# Binding a Tail Fiber Assembly Protein with a Minibinder

The target is a tail fiber assembly protein.

Target sequence: MSKFKVGDKVVRKSPDGSSSFKKHQGDFDYYTVTAMTSSGHWLQLDNFTIDGDYYPWCAPNFELYQEPDDELPPVPASVAYMNSERDRGNDQRLVLERCSWTDENLLYIGIVPKKNSTRAEHEIGINMSPDAALQLAHDLRRMAMDIKRKGKANA

Starting minibinder sequence: MSEEAKKMIKALQDLAEQVAKSPGEEQRRILLQMRRHLNNSSSLSPEEKRIVEILLDEVEILLAEKEKQ

Here is the predicted structure of the unmutated complex.
């Protein structure tokens, strides 16, 4: 059984020591295995485009690329976050899920009211394109980090 | 691709397998002989020389790592 499969993302174990690899490495975080010999010992990578059946990269010199989200839970179809102030009576939930009432690829973001409210209430939310949602994630990260830095400075 | 290049590529791939099993002075000697042949070849095209040089460098790295074990 070979070390890698076609489609695997790989990185160089020791980038020093091979001038040939340095010439072809480019500015990439990883390389994709595009083909292999039958033994799996020799690879073609997406950083090397030569016609023919050339397999110039030795598999033992590489290891699997470890993506940051390999350490994260799988992406859920729906998730809810408790209000951080729940123990002070703020028990609304933030809900994220794929929009279920349209054929469009949209992300629904909503606030779910308190359980057992005596008011006639309903979920309030918006639908976002994937690109808008990615921008929101970027902004959330930056704002949260800034708040954490201020907390350290005041402690 | 020339027959000379095909023979060198096959020999380097076979050498890598030998290095994985039994690294030693013989494998290093063979690797050095093949690099000399590459440098002196007048019949390999520039592209063939580049490909063979990549394989040579890859086997050299593999051998050096096995020698540290």

All structures and binding effects described here are computed, not measured.

## Trial 1

Problem: Does Gln13Phe, in the binder's first helix, enhance binding to the target?

Solution: No, it is predicted to reduce binding. A polar amide gives way to an aromatic ring, but neither version can be placed reliably on the target, so no contact explains the loss. The starting design remains the current lead.

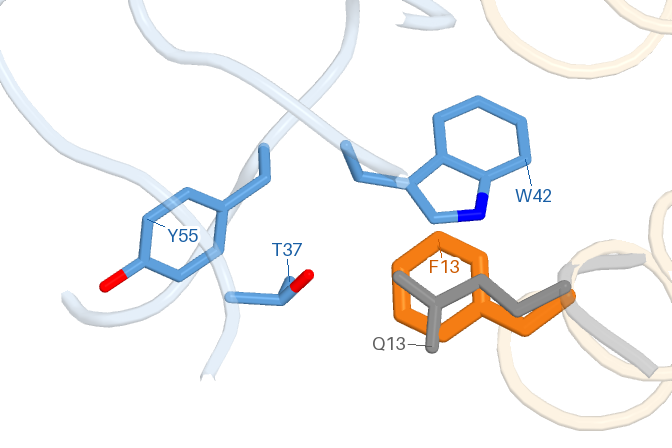
Gln13Phe, with the old side chain in gray, the new one in orange, and target Thr37, Trp42 and Tyr55 in blue. The close-ups each come from a single predicted structure, whose polar contacts are dashed; only those that persist from model to model count as bonds in the text.

## Trial 2

Problem: Is the Ala16Lys variant, also in helix 1, worth synthesizing for tighter binding?

Solution: No, it is expected to bind worse and is set aside. Lysine puts a long, charged chain where a methyl group was. With the docking uncertain before and after, the cause stays open.

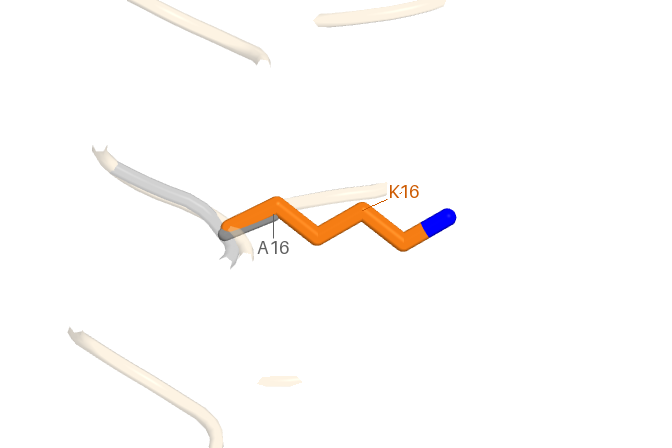
Ala16Lys, with the old binder laid onto the new pose.

## Trial 3

Problem: Does Ile54Trp, in the binder's third helix, damage binding?

Solution: It does; predicted binding suffers, and Ile54 stays. The bulky indole may be harder to accommodate than isoleucine, but there is no dependable model of either complex to confirm this.

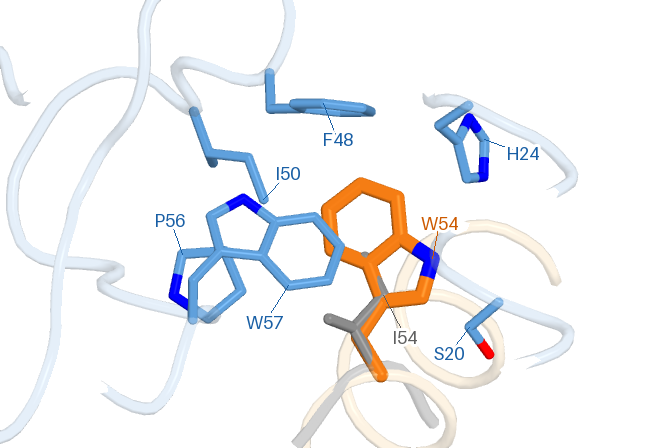
Ile54Trp, shown with target His24, Phe48, Pro56 and Trp57.

## Trial 4

Problem: Does Glu58Lys, in helix 3, impair binding?

Solution: Yes, modelled binding is impaired, so Glu58 is retained. The mutation turns a negative charge positive, which hints that the acid is useful, although neither design docks clearly enough to reveal a partner.

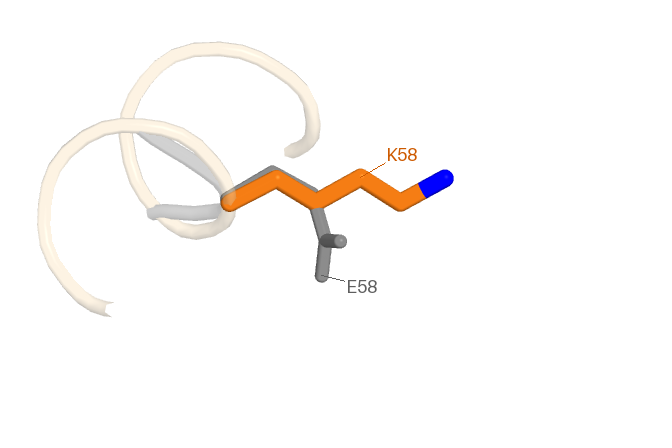
Glu58Lys, with the old binder superimposed on the new pose.

## Trial 5

Problem: Do Ile54Lys and Ile61Met, both in helix 3, together enhance binding?

Solution: No, they reduce computed binding, and neither is kept. One puts a charge at a hydrophobic position, while the other trades a branched chain for a flexible one. The binder's placement remains uncertain, and their effects cannot be separated.

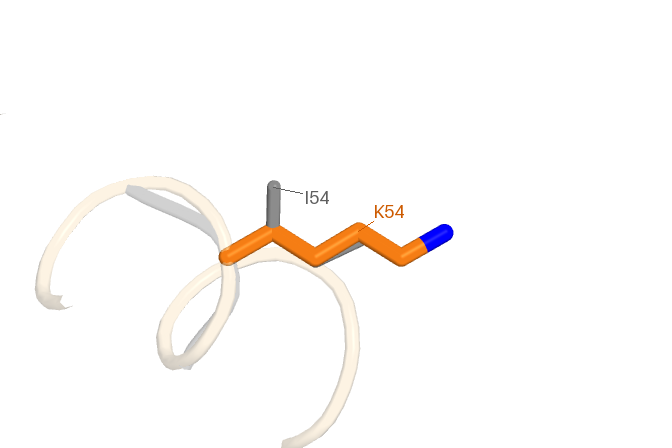
Ile54Lys, with the old binder overlaid on the new pose.

## Trial 6

Problem: Is Glu65Lys, near the end of helix 3, worth making if the goal is tighter binding?

Solution: Probably not; predicted binding looks unchanged. Glu65 has no reliably assigned contacts, whereas the binder's new Lys65 forms a salt bridge with target Asp16. Exposed ion pairs often yield little because water competes for both charges, which may apply here. The starting design is still the current lead.

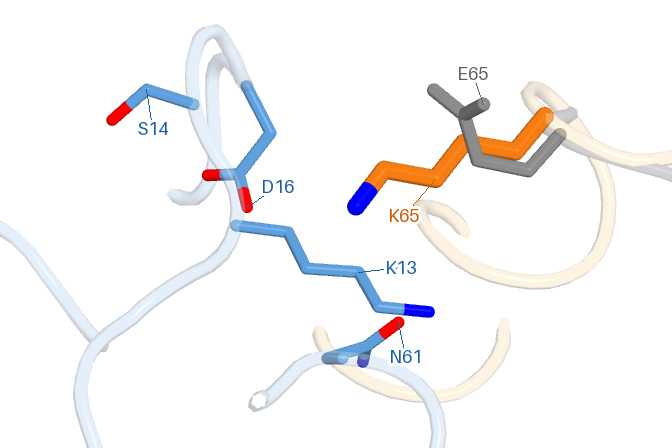
Glu65Lys, shown with target Lys13, Ser14, Asp16 and Asn61.

## Trial 7

Problem: Is binding damaged by combining Ala20Ile in helix 1 with Ile61Ser in helix 3?

Solution: It isn't; predicted binding improves, and this variant becomes the current lead. Where the starting design has no clear placement, binder Ile20 now rests against target Pro60, and binder Ser61 hydrogen-bonds to target Arg12. A larger hydrophobic side chain suits a proline ring, and a hydroxyl can accept a hydrogen bond from arginine. Either could help, so this trial credits neither alone.

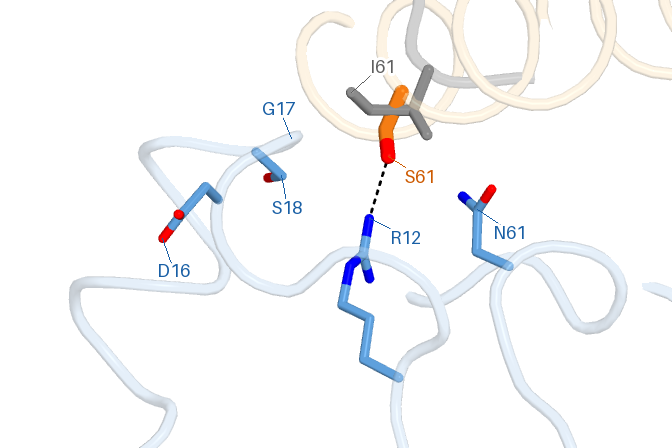
Ile61Ser, shown with target Arg12, Asp16, Ser18 and Asn61.

## Trial 8

Problem: Does Ser61Thr impair binding of the current lead?

Solution: No; modelled binding is left about the same. With its extra methyl group, binder residue 61 exchanges the hydrogen bond to target Arg12 for packing against target Asn61. Binder Glu58 gains contact with target Trp42, but binder Ile20 leaves target Pro60, and binder Leu62 and Glu65 lose hydrogen bonds to target Asn61 and Ser14, respectively. The changes appear to cancel, and Ser61 is carried forward.

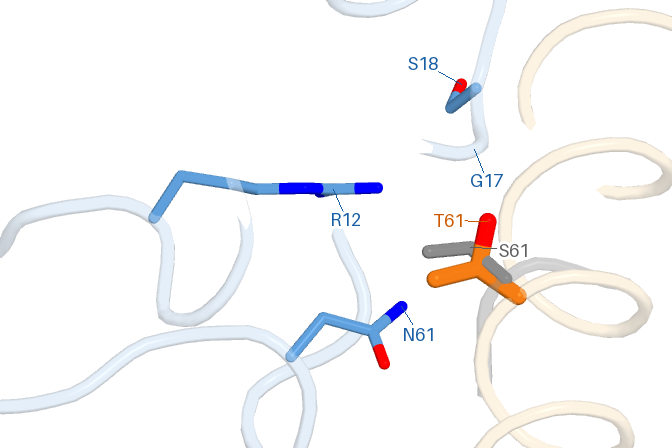
Ser61Thr, shown with target Arg12, Gly17, Ser18 and Asn61.

## Trial 9

Problem: Does Leu55Met, in the middle of helix 3, enhance binding?

Solution: Yes, it is predicted to, and it joins the current lead. Both side chains lie against target Trp42 and Pro56, but unbranched methionine may mold better to those rings. Binder Glu58 and Val59 also come to rest on Trp42. This packing seems to outweigh the loss of binder Ile20's contact with target Pro60 and of hydrogen bonds from binder Leu62 and Lys68 to target Asn61 and Ser14.

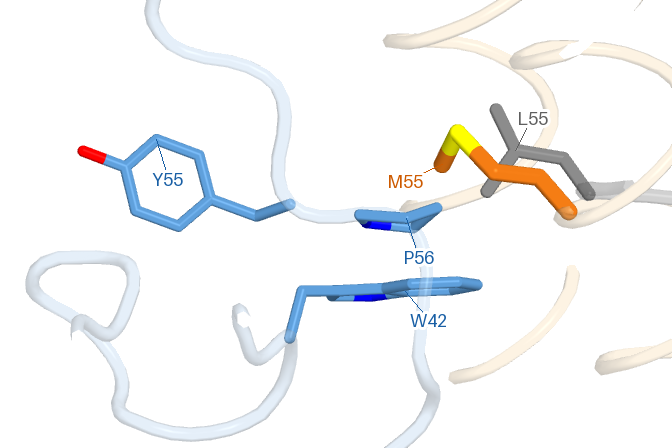
Leu55Met, shown with target Trp42, Tyr55 and Pro56.

## Trial 10

Problem: Is a variant with Glu48Val and Leu62Pro, both in helix 3, worth synthesizing?

Solution: No, it is expected to bind far worse and is dropped. Binder residue 48 only grazes target Tyr54 in either form. Binder Leu62 brushes target Cys58, Pro60 and Asn61, while proline brushes only Asn61, and binder Ile20 regains target Pro60. These small shifts hardly explain the loss. Proline, lacking a backbone amide hydrogen, may disrupt the helix, though its effect is not isolated.

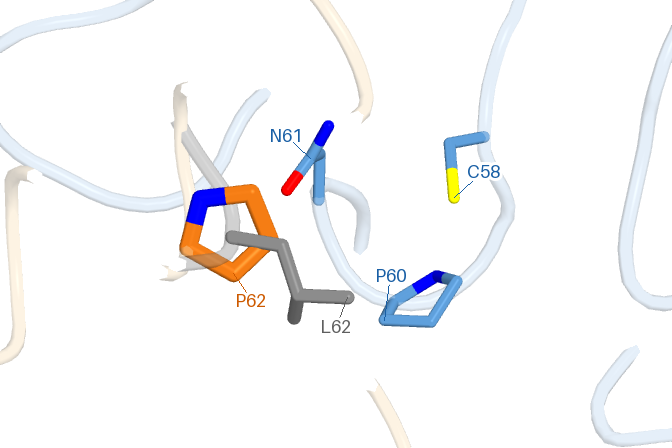
Leu62Pro, shown with target Cys58, Pro60 and Asn61.

## Trial 11

Problem: Does Ile51Trp, in helix 3, damage binding?

Solution: It doesn't; computed binding is stable. Binder Ile51 touches target Ile50 and Tyr54, while tryptophan gives up Ile50, stays against Tyr54 and adds a backbone hydrogen bond to it. Binder Ile54 and Met55 both lose target Pro56, but Met55 gains Tyr54, and binder Ile20 and Leu62 recover their links to target Pro60 and Asn61. The larger ring seems merely to redistribute contacts, and the current lead stands.

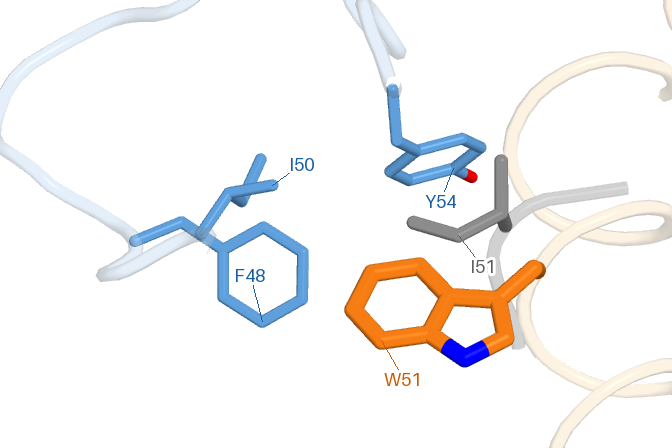
Ile51Trp, shown with target Phe48, Ile50 and Tyr54.

## Trial 12

Problem: Do Ile51Leu and Glu58Lys, together in helix 3, impair binding?

Solution: Yes, predicted binding is severely impaired, and both are discarded. In the current lead, Ile51 meets target Ile50 and Tyr54. Binder Glu58 forms a salt bridge with target Arg12, lies against target Trp42, Trp57 and Cys58, and hydrogen-bonds to target Asn61 and the Cys58 backbone. The variant no longer docks convincingly. Repulsion between lysine and Arg12 is a likely cause, consistent with trial 4, though Ile51Leu may contribute.

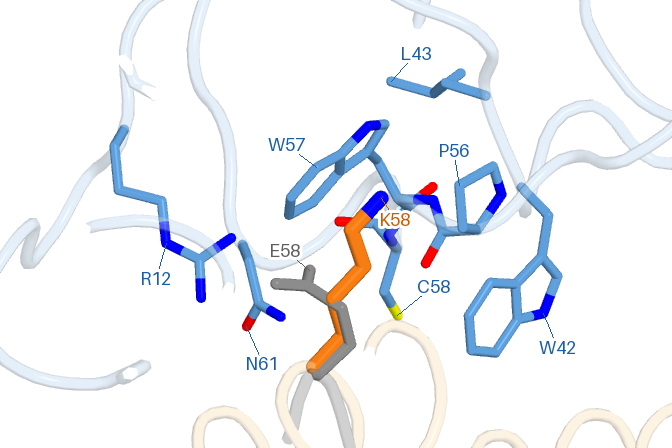
Glu58Lys, with the variant laid onto the earlier design's pose beside target Arg12, Trp42, Trp57, Cys58 and Asn61.

## Trial 13

Problem: Does Leu62Lys, in helix 3, enhance binding?

Solution: No, it sharply reduces modelled binding, so Leu62 stays. Leucine only skims target Cys58, Pro60 and Asn61. Lysine settles against Pro60, as does binder Ile20, but it also brings its positive charge near target Lys13. The repulsion plausibly costs more than the added packing supplies.

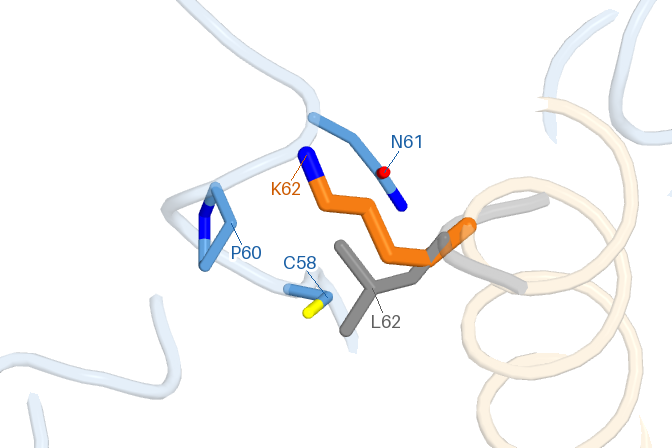
Leu62Lys, shown with target Cys58, Pro60 and Asn61.

## Trial 14

Problem: Is the helix 3 pair Glu48Arg and Glu58Tyr worth making for tighter binding?

Solution: No, it is predicted to bind far worse and is not kept. The variant has no trustworthy placement on the target. Binder Glu48 makes only glancing contact with target Tyr54, whereas binder Glu58 holds a salt bridge to target Arg12 that tyrosine cannot reproduce. Position 58 is therefore the stronger suspect, although the mutations come together.

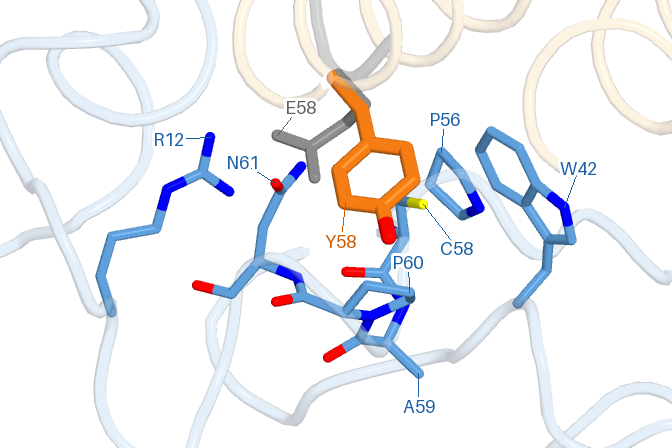
Glu58Tyr, with the variant laid onto the earlier design's pose beside target Arg12, Trp42, Cys58 and Asn61.

## Trial 15

Problem: Does Ile51Val, in helix 3, damage binding?

Solution: It doesn't; computed binding improves, and Val51 enters the current lead. One carbon shorter than isoleucine, valine keeps the contact with target Tyr54 and loses the one with target Ile50. A compact nonpolar group suits the tyrosine ring, but the contacts alone do not explain the gain.

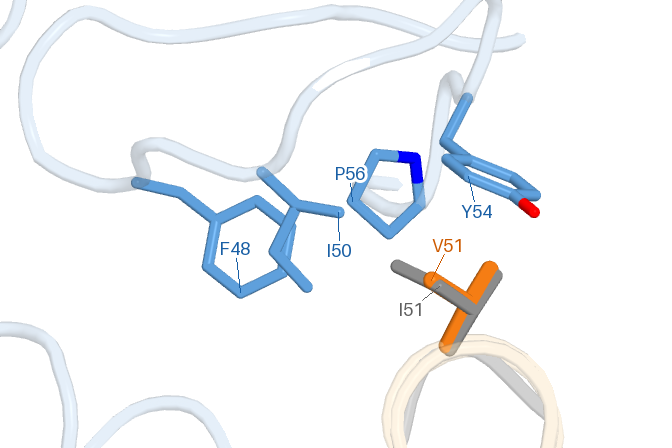
Ile51Val, shown with target Phe48, Ile50, Tyr54 and Pro56.

## Trial 16

Problem: Does Ser61Ile, which restores the starting residue in helix 3, impair binding?

Solution: No, it improves predicted binding and is kept. Binder residue 61 gives up its hydrogen bond to target Arg12 and leans on target Asn61. Binder Val51 and Leu62 gain packing with target Ile50 and Pro60, respectively. Meanwhile, binder Ile9 loses target Tyr54, and binder Ile54 and Asp57 lose target Ser20. Threonine also reaches Asn61 without benefit, so the gain may reflect isoleucine's larger nonpolar surface or the shifts elsewhere. The result also suggests that Ala20Ile drives the improvement in trial 7.

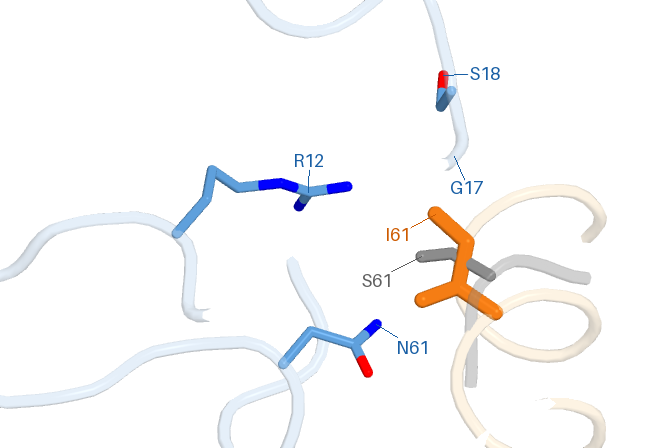
Ser61Ile, shown with target Arg12, Gly17, Ser18 and Asn61.

## The best design and what the target wants

The trial 16 variant ranks highest, with a confidently modelled interface and far better predicted binding than the start. It differs from the start by Ala20Ile, Ile51Val and Leu55Met.

Final sequence: MSEEAKKMIKALQDLAEQVIKSPGEEQRRILLQMRRHLNNSSSLSPEEKRVVEIMLDEVEILLAEKEKQ

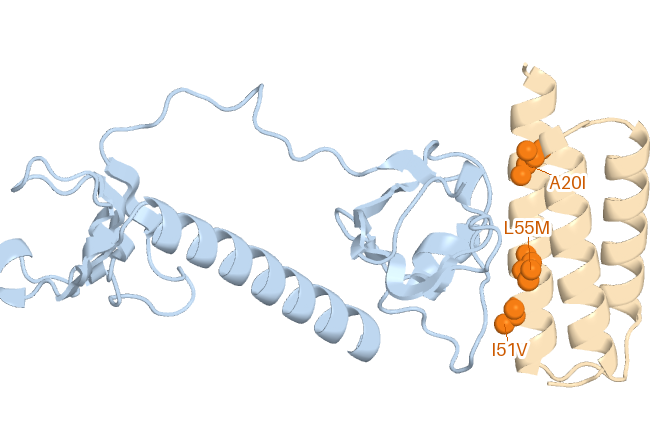
The final complex, with the target in pale blue, the binder in pale orange, and side chains that differ from the start as orange spheres.

The predictions favor an interface carried mainly by the binder's third helix and centered on a glutamate at position 58. This residue pairs with target Arg12 and hydrogen-bonds to target Asn61 and the Cys58 backbone.

Around it, they favor medium-sized nonpolar side chains. Binder Val51 meets target Ile50 and Tyr54, while binder Ile54 sits among target His24, Phe48, Pro56 and Trp57. Binder Met55 and Val59 cover target Trp42, and binder Ile61 and Leu62 rest on target Asn61 and Pro60. Binder Glu47 adds a hydrogen bond to target Tyr54. From the binder's first helix, Gln13 and Ala16 also contact target Trp42, and Ile20 reaches target His41 and Pro60.

The predictions disfavor lysine at binder positions 16, 58 and 62, phenylalanine at 13 and tryptophan at 54. Proline at 62 and tyrosine at 58 also look best avoided, though each appears only alongside another mutation. Extra bulk at 51 and a salt bridge from 65 bring no computed benefit, so the predictions favor well-fitting nonpolar side chains around Glu58 over simply adding contacts.